Scientist: How does this antibody Fv sit on its target, a SWIM-type domain-containing protein from Ignisphaera?

Target: MRFIELIDSDSGMKFYVYRGVDHDYIVSPCRMCTCKDFIVNFIGRKREYPCYHVVGFFIAIKENKIYRLYTTSDRIISVITEISYQGYSQTLRKLFKKSS

Starting design: VH: QVQLVQSGGEVKKPGASVKVSCKASGYTFENYGISWVRQAPGQGLEWMGWINVFEDEANYEQKFQGRVTMTTDTSTGTAYMELRSLTSDDTAVYYCARGNIPHYEPDPVGGLDVWGQGTTVTVSS VL: DIQLTQSPDSLAVSLGERATINCKSSQSLYDSDDGKNYLAWYQQKPGQPPKLLIYWASTRASGVPDRFSGSGSGTDFTLTISSLQAEDVAVYYCQQDYSDSDTFGGGTKVDIK

Backbone model:
């Protein structure tokens, strides 16, 4: 279970995700997470502190424990789309493997 | 300076096990796979398996399935290969080699770009 | 499993002449996702570990002289040494890393005629 920096090799554009066991989340540095706790409790109920994933990501930045993957914009779009619709990305898992 | 340094040669009896170590230095250990390749005297290269260090996931050649175990210790940057139930057919030089996984580096290379010096394992009665 | 067949088993080439080694795969090594053929070539001299020469069928590894070139796609691959030097006497291996189960070819011994 890790925080991942997805880097578009051509543009250098970066996206951040949390890779869980059964669920993945889109995370913006120190700003947002797509998890239910962030959306419901921090945004909706205006709790004073963000979700575990935003806090954990901040700690991971400070400790330099962000795992970098280099890929294409098409694959990054697929990861974001899969997380947004399904909460889980098979495209993300494939990026950790040798070729299919 | 990227290097892989292997443990010293060993002499074993049939039925014993051997565990070869491979110490990595000069690179981010988790970003690469480690393959194990052996070469019997006068023979070609035989791939035994590899471990994806980041995923902690080993893949073994069918011939070795059930008698080989590949592990890593990320705190020391060391890979291990244990081969059990040795026979004289296992007499060989055993190599570890680093393999790039395409998405872990900005300028990846393919193939096995860095090799250990080899560990001679001799199985005799 | 993917099988690699190298040919010839050995060859002798005069100094400065062209050496050609073939590797044939039982299935395609082409990955349409990144447009690469997952085939590598290695040189091994006696008493030494193998040395990477070529990866992705045609990309020369760092520090490898430009007389070494790789070509081919899919199932048929070639290593060419355009002008054989004395230090090129070695055994050459192809290797696929297309799947999670890598394989090596049987090797080709190159000697000076």
């Amino acid at each position: 279970m890790r925080f991942i920096e997805l880097i578009d090799s051509d543009s250098g554009m970066k996206f951040y995700v949390y890779r869980g066991v059964d669920h993945d989340y889109i995370v913006s540095p120190c700003r947002m997470c797509t998890c239910k706790d962030f959306i419901v409790n921090f945004i909706g109920r205006k709790r004073e502190y963000p979700c575990y994933h935003v806090v954990g990501f901040f700690i991971a930045i400070k400790e330099n424990k962000i795992y970098r993957l280099y890929t294409t914009s098409d694959r990054i779009i697929s990861v974001i789309t899969e997380i947004s619709y399904q909460g889980y990305s098979q495209t993300l898992r494939k990026l950790f493997k040798k070729s299919s | 300076q990227v290097q892989l340094v292997q443990s010293g040669g060993e002499v074993k009896k049939p039925g014993a096990s051997v565990k070869v170590s491979c110490k990595a230095s000069g690179y981010t250990f988790e970003n690469y796979g480690i393959s194990w390749v052996r070469q019997a005297p006068g023979q070609g290269l035989e791939w035994m398996g590899w471990i994806n260090v980041f995923e902690d996931e080993a893949n073994y050649e069918q011939k070795f399935q059930g008698r080989v175990t590949m592990t890593t210790d990320t705190s020391t940057g060391t890979a291990y290969m244990e081969l059990r139930s040795l026979t004289s057919d296992d007499t060989a030089v055993y190599y570890c080699a680093r393999g790039n996984i395409p998405h872990y580096e900005p300028d990846p290379v393919g193939g096995l770009d860095v090799w250990g010096q080899g560990t001679t394992v001799t199985v005799s009665s | 499993d993917i099988q690699l067949t190298q040919s010839p088993d050995s060859l002798a080439v005069s100094l400065g002449e062209r050496a050609t080694i073939n590797c044939k795969s039982s299935q395609s090594l082409y990955d349409s996702d990144d447009g690469k053929n997952y085939l590598a070539w290695y040189q091994q001299k006696p008493g030494q570990p193998p040395k990477l020469l070529i990866y992705w069928a045609s990309t020369r590894a760092s520090g490898v002289p430009d007389r070494f070139s790789g070509s081919g796609s899919g199932t048929d691959f070639t290593l060419t040494i355009s002008s054989l030097q004395a230090e090129d006497v070695a055994v050459y291996y192809c290797q696929q890393d297309y799947s999670d189960s890598d394989t090596f070819g049987g090797g080709t011994k190159v000697d000076i005629k």

Colleague: CDR-H3 lies along the target's L69–Y70 strand, while CDR-H2 and CDR-L3 hold its C-terminal tail. Structures and binding effects here are all judged by computational prediction, not measured. H: and L: mark heavy and light chain residues, numbered sequentially; target residues have no prefix.

Scientist: What about H:E57W, H:H103Y and L:D100Q? H:E57 salt-bridges K97, H:H103 touches L69 and L95 and hydrogen-bonds to Y70's backbone, and L:D100 grazes K98.

Colleague: This design is predicted to bind worse, with an uncertain pose. Losing the salt bridge may contribute.

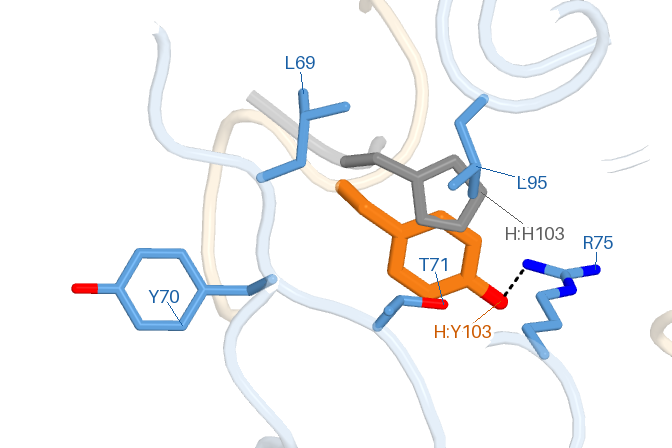
H:H103Y near L69, Y70, R75 and L95, with the old side chain gray, the new orange and target residues blue. The close-ups each come from a single predicted structure, whose polar contacts are dashed; the text goes by what most predictions agree on, which may be fewer bonds.

Scientist: And H:E55N, H:H103F and H:P106K? H:E55 pairs with R19 and touches F96, H:H103 holds the strand, and H:P106 rests against Y70.

Colleague: Predicted binding is worse, and no reliable placement emerges. Another salt bridge is removed, though any replacement could be responsible.

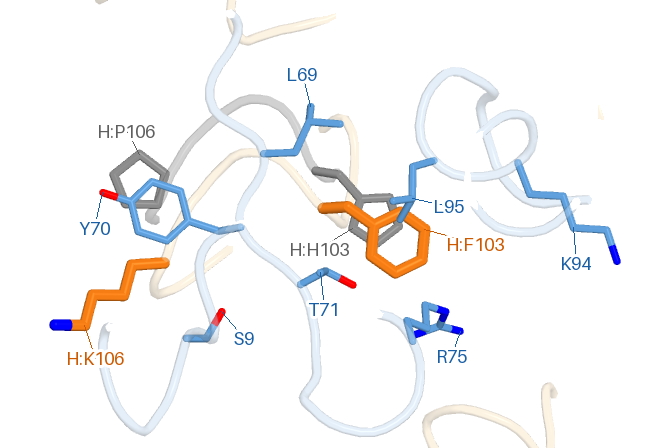
H:H103F and H:P106K near L69, Y70, R75 and L95.

Scientist: Suppose H:H103Y and H:P106K, both at Y70, come with L:D100Q beside K98?

Colleague: That is predicted to bind better and becomes the current lead. H:Y103 keeps the backbone pairing with Y70 and reaches T71 and R75, H:K106 still touches Y70, and L:Q100 hydrogen-bonds to K98's backbone. The larger ring and added bond may help, as may keeping both salt bridges.

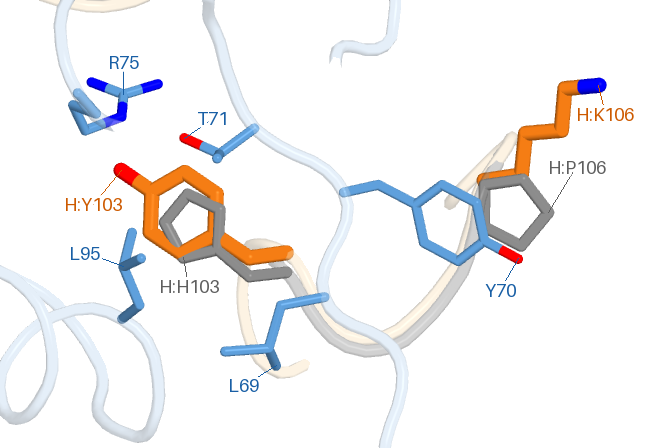
H:H103Y and H:P106K beside L69, Y70, T71, R75 and L95.

Scientist: Next, H:G33A, H:G99L and H:Y104R? Neither glycine makes steady contact; H:Y104 touches L69 and F96 and bonds to F96's backbone.

Colleague: The prediction is better binding, so all three carry forward. The pose shifts: H:R104 meets Y67 and bonds to R68's backbone, H:L99 lies against K98, and H:N52 trades F96's backbone for K98's. H:A33 makes no steady contact. Arginine's reach and leucine's cover for the lysine stem could both help.

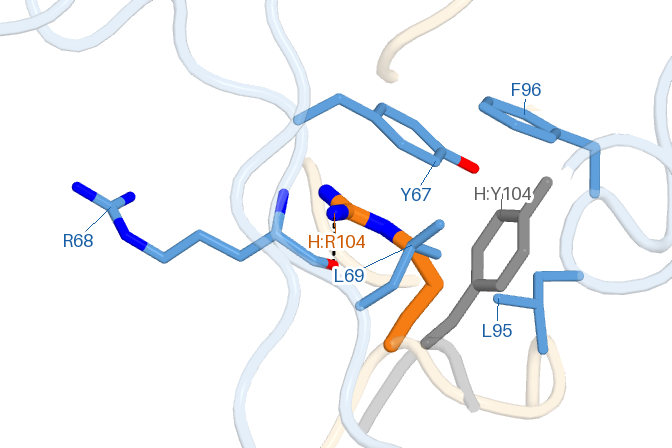
H:Y104R among Y67, R68, L69, L95 and F96.

Scientist: How about H:Y103F, H:R104W and L:D34Y? H:Y103 now touches R75, L95 and K97 besides Y70, H:R104 holds Y67 and R68, and L:D34 brushes R75.

Colleague: It is predicted to bind far worse, without a dependable pose. Tryptophan may be a poor substitute for arginine's flexible hydrogen-bond donor.

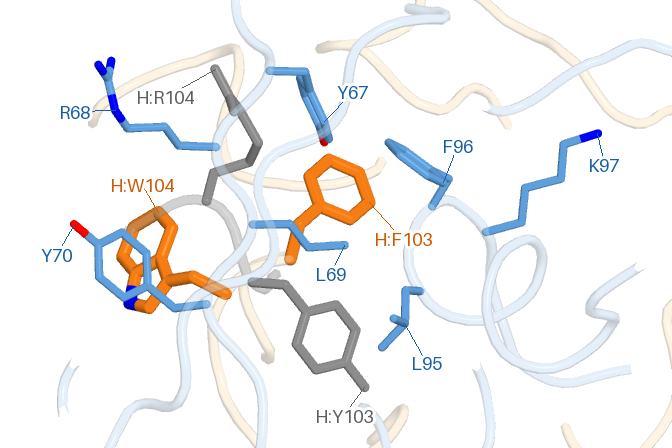
H:Y103F and H:R104W near Y67, R68, Y70, L95 and K97.

Scientist: Then H:R104E with L:D97G? The old residues hydrogen-bond with R68 and K98, respectively.

Colleague: Far worse binding is predicted, and the placement is unresolved. Glutamate cannot donate to a backbone carbonyl, and glycine may loosen CDR-L3.

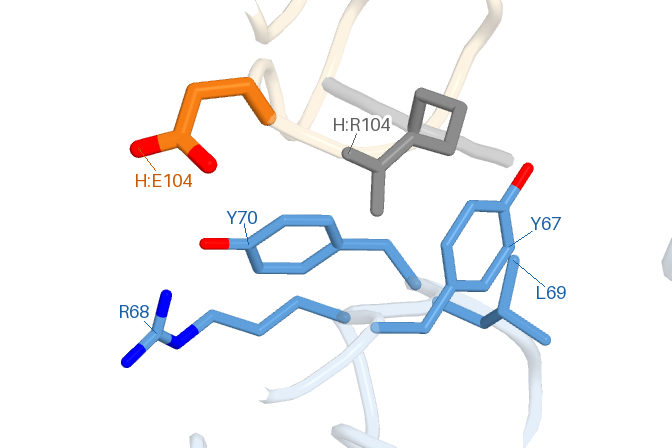
H:R104E laid onto the earlier design's pose, beside Y67, R68, L69 and Y70.

Scientist: What of H:F54Y, H:E55N and H:Y103L? H:F54 touches M1, K65 and Y67; H:E55 touches M1 and bonds to S99 and S100; H:Y103 lies against R75, L95 and K97.

Colleague: This comes out far worse in predicted binding, with no trustworthy pose. Two contact patches change together, so the cause is unclear.

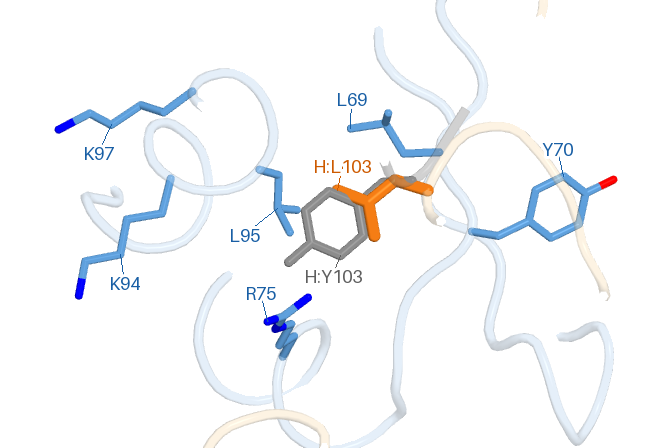
H:Y103L near Y70, R75, L95 and K97.

Scientist: And H:Y103H, H:R104D and L:D33V? The heavy pair holds the strand, while L:D33 touches K94 and bonds to R75 through its backbone.

Colleague: They are predicted to bind far worse, leaving the arrangement in doubt. Aspartate, like glutamate, probably cannot replace arginine's bond to R68.

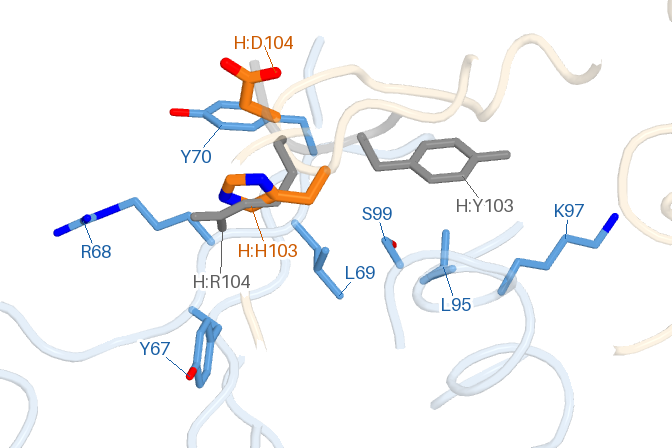
H:Y103H and H:R104D near Y67, R68, Y70, L95 and K97.

Scientist: What about H:E57W with H:D113A? H:E57 now touches S100, and H:D113 has no steady target contact.

Colleague: The pair is predicted to bind far better and joins the current lead. H:W57 covers S99 and S100, and L:Q100 regains its bond to K98's backbone, though H:E55 loses one to S99. Tryptophan may suit this position now that there is no K97 salt bridge to sacrifice. H:A113 remains out of steady contact but could act indirectly.

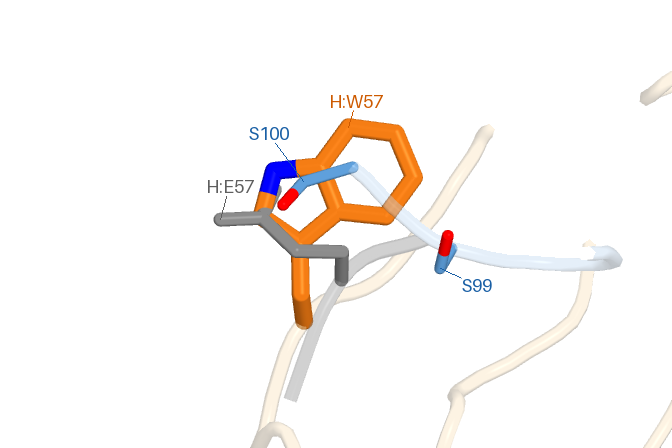
H:E57W beside S99 and S100.

Scientist: Next, H:E55M, H:L99G and H:R104K? H:E55 touches M1 and S99 and bonds to S100, H:L99 covers K98, and H:R104 holds Y67 and R68.

Colleague: Binding is predicted to be far worse. H:K104 keeps arginine's contacts, but H:M55 leaves the serines for M1 and Y67. K98 loses contact with H:G99 and H:I101, plus its bonds to L:D97 and L:S99. The loosened tail likely outweighs a new L:D34–K97 salt bridge.

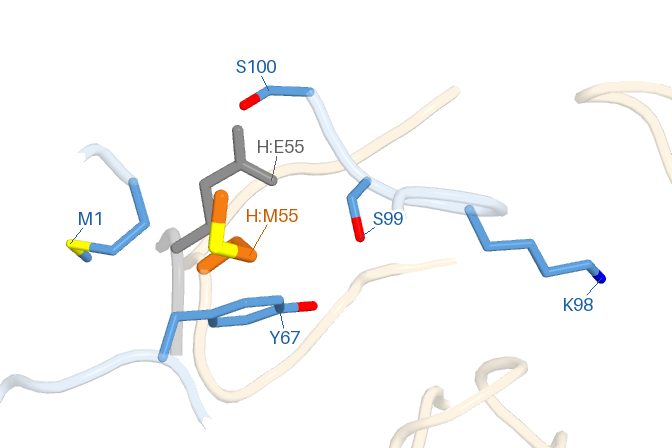
H:E55M among M1, Y67, K98, S99 and S100.

Scientist: How about H:Y103G, L:D31N and L:D33Y? H:Y103 bonds to Y70 and R75, L:D31 salt-bridges K97, and L:D33's backbone bonds to R75.

Colleague: This design is predicted to bind far worse, and its pose is unsettled. Removing the ring and two negative charges probably suits this basic surface poorly.

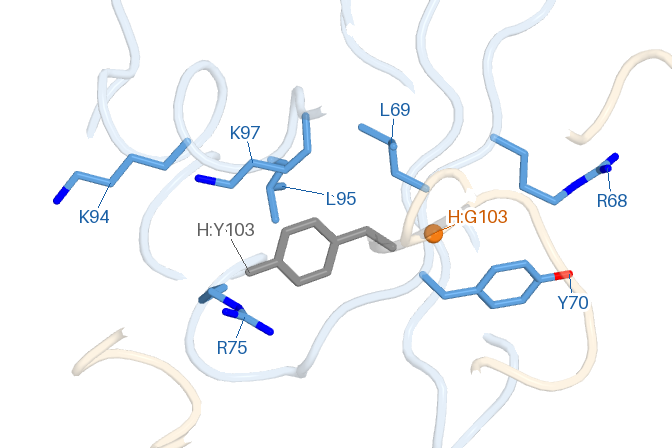
H:Y103G laid onto the earlier design's pose, near Y70, R75, L95 and K97.

Scientist: And H:Y103F with H:R104P? The tyrosine contacts Y70, R75, L95 and K97; the arginine, Y67 and R68.

Colleague: The pair is far worse in predicted binding. The pose moves, H:F103 keeps only its backbone pairing with Y70, and H:P104 just skims R68 and Y70. The missing hydroxyl and arginine's lost bond could both matter.

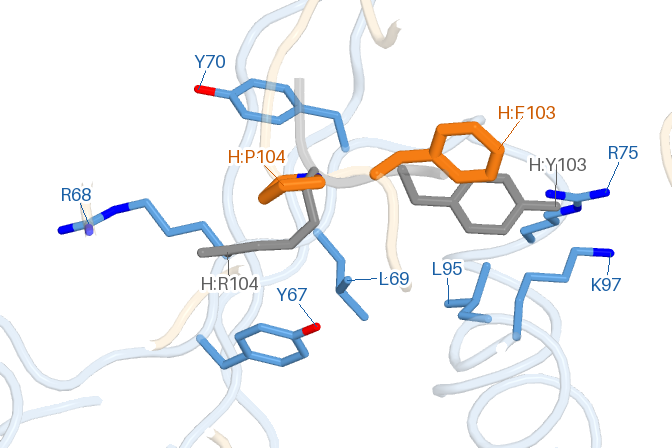
H:Y103F and H:R104P near Y67, R68, Y70, R75, L95 and K97.

Scientist: What about H:W50L, H:K106T and L:D102E? H:W50 lies against K98, H:K106 touches Y70, and L:D102 salt-bridges K98.

Colleague: Expect far worse binding. H:T106 still meets Y70, but H:L50 and L:E102 hardly reach K98, and CDR-H2 loses M1. The lysine seems to need a broad ring and a precisely placed acid, beyond simply matching charge.

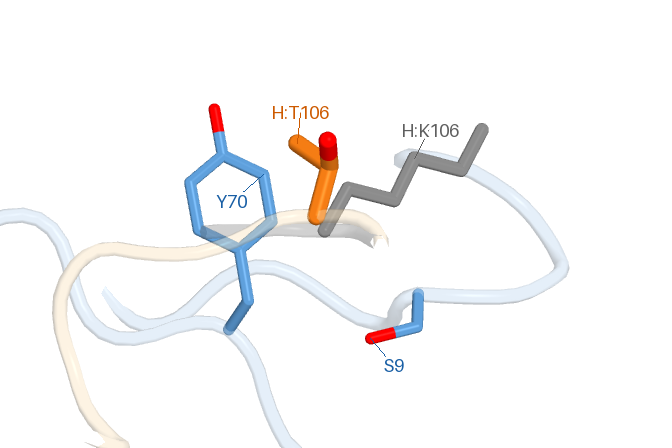
H:K106T near S9 and Y70.

Scientist: Then H:F54L and H:Y103I? H:F54 spans M1 and K65 through Y67; H:Y103 lies against R75, L95 and K97.

Colleague: The design is predicted to bind far worse and has no clear pose. Branched aliphatic side chains may not fill the space these rings occupy.

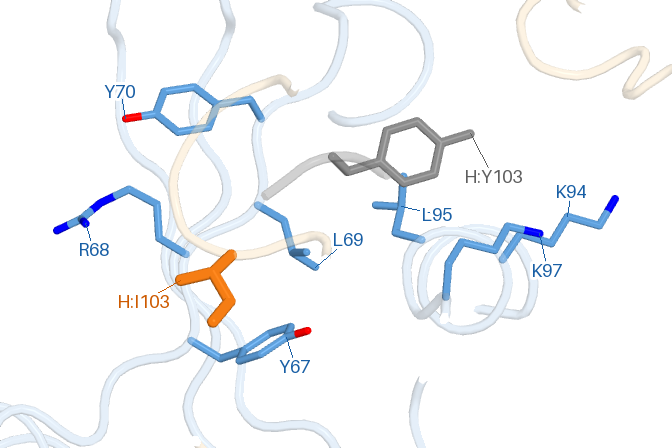
H:Y103I laid onto the earlier design's pose, near Y70, K94, L95 and K97.

Scientist: And H:I101R, H:Y103S and L:D33V? H:I101 touches K98, while the other two bond to R75.

Colleague: Predicted binding is far worse, with no convincing placement. Arginine may repel K98, and serine is probably too short to stand in for tyrosine.

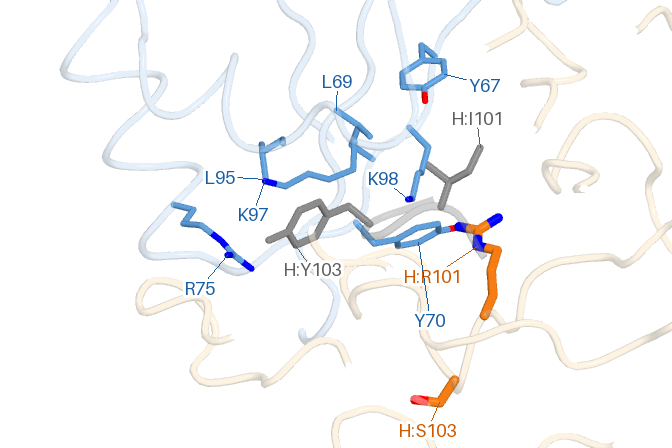
H:Y103S and H:I101R laid onto the earlier design's pose, near Y70, R75, K97 and K98.

Scientist: Which design is best overall?

Colleague: The current lead, carrying H:G33A, H:E57W, H:G99L, H:H103Y, H:Y104R, H:P106K, H:D113A and L:D100Q. It is predicted to bind far better than the start, with a confidently modelled interface.

Its sequence: VH: QVQLVQSGGEVKKPGASVKVSCKASGYTFENYAISWVRQAPGQGLEWMGWINVFEDWANYEQKFQGRVTMTTDTSTGTAYMELRSLTSDDTAVYYCARLNIPYREKDPVGGLAVWGQGTTVTVSS VL: DIQLTQSPDSLAVSLGERATINCKSSQSLYDSDDGKNYLAWYQQKPGQPPKLLIYWASTRASGVPDRFSGSGSGTDFTLTISSLQAEDVAVYYCQQDYSQSDTFGGGTKVDIK

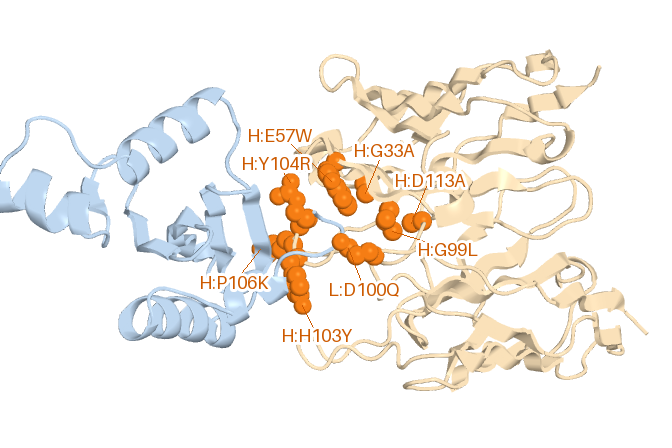
The whole final complex, target pale blue and binder pale orange, with side chains that differ from the start as orange spheres.

Scientist: So what does this target want?

Colleague: The predictions favor enclosing K98 with aromatic H:W50, aliphatic H:L99 and H:I101, the short acid L:D102, and CDR-L3 hydrogen bonds. Along the strand, they favor tyrosine at H:103, pairing with Y70 and reaching R75, and a long donor like H:R104 for R68's backbone. H:F54 covers M1 and Y67, H:E55 and H:W57 hold the terminal serines, and L:D31 pairs with K97.

They argue against shrinking the rings, putting acids or proline at H:104, and stripping negative charge beside the tail's lysines. Since every replacement comes with others, each single preference remains an inference.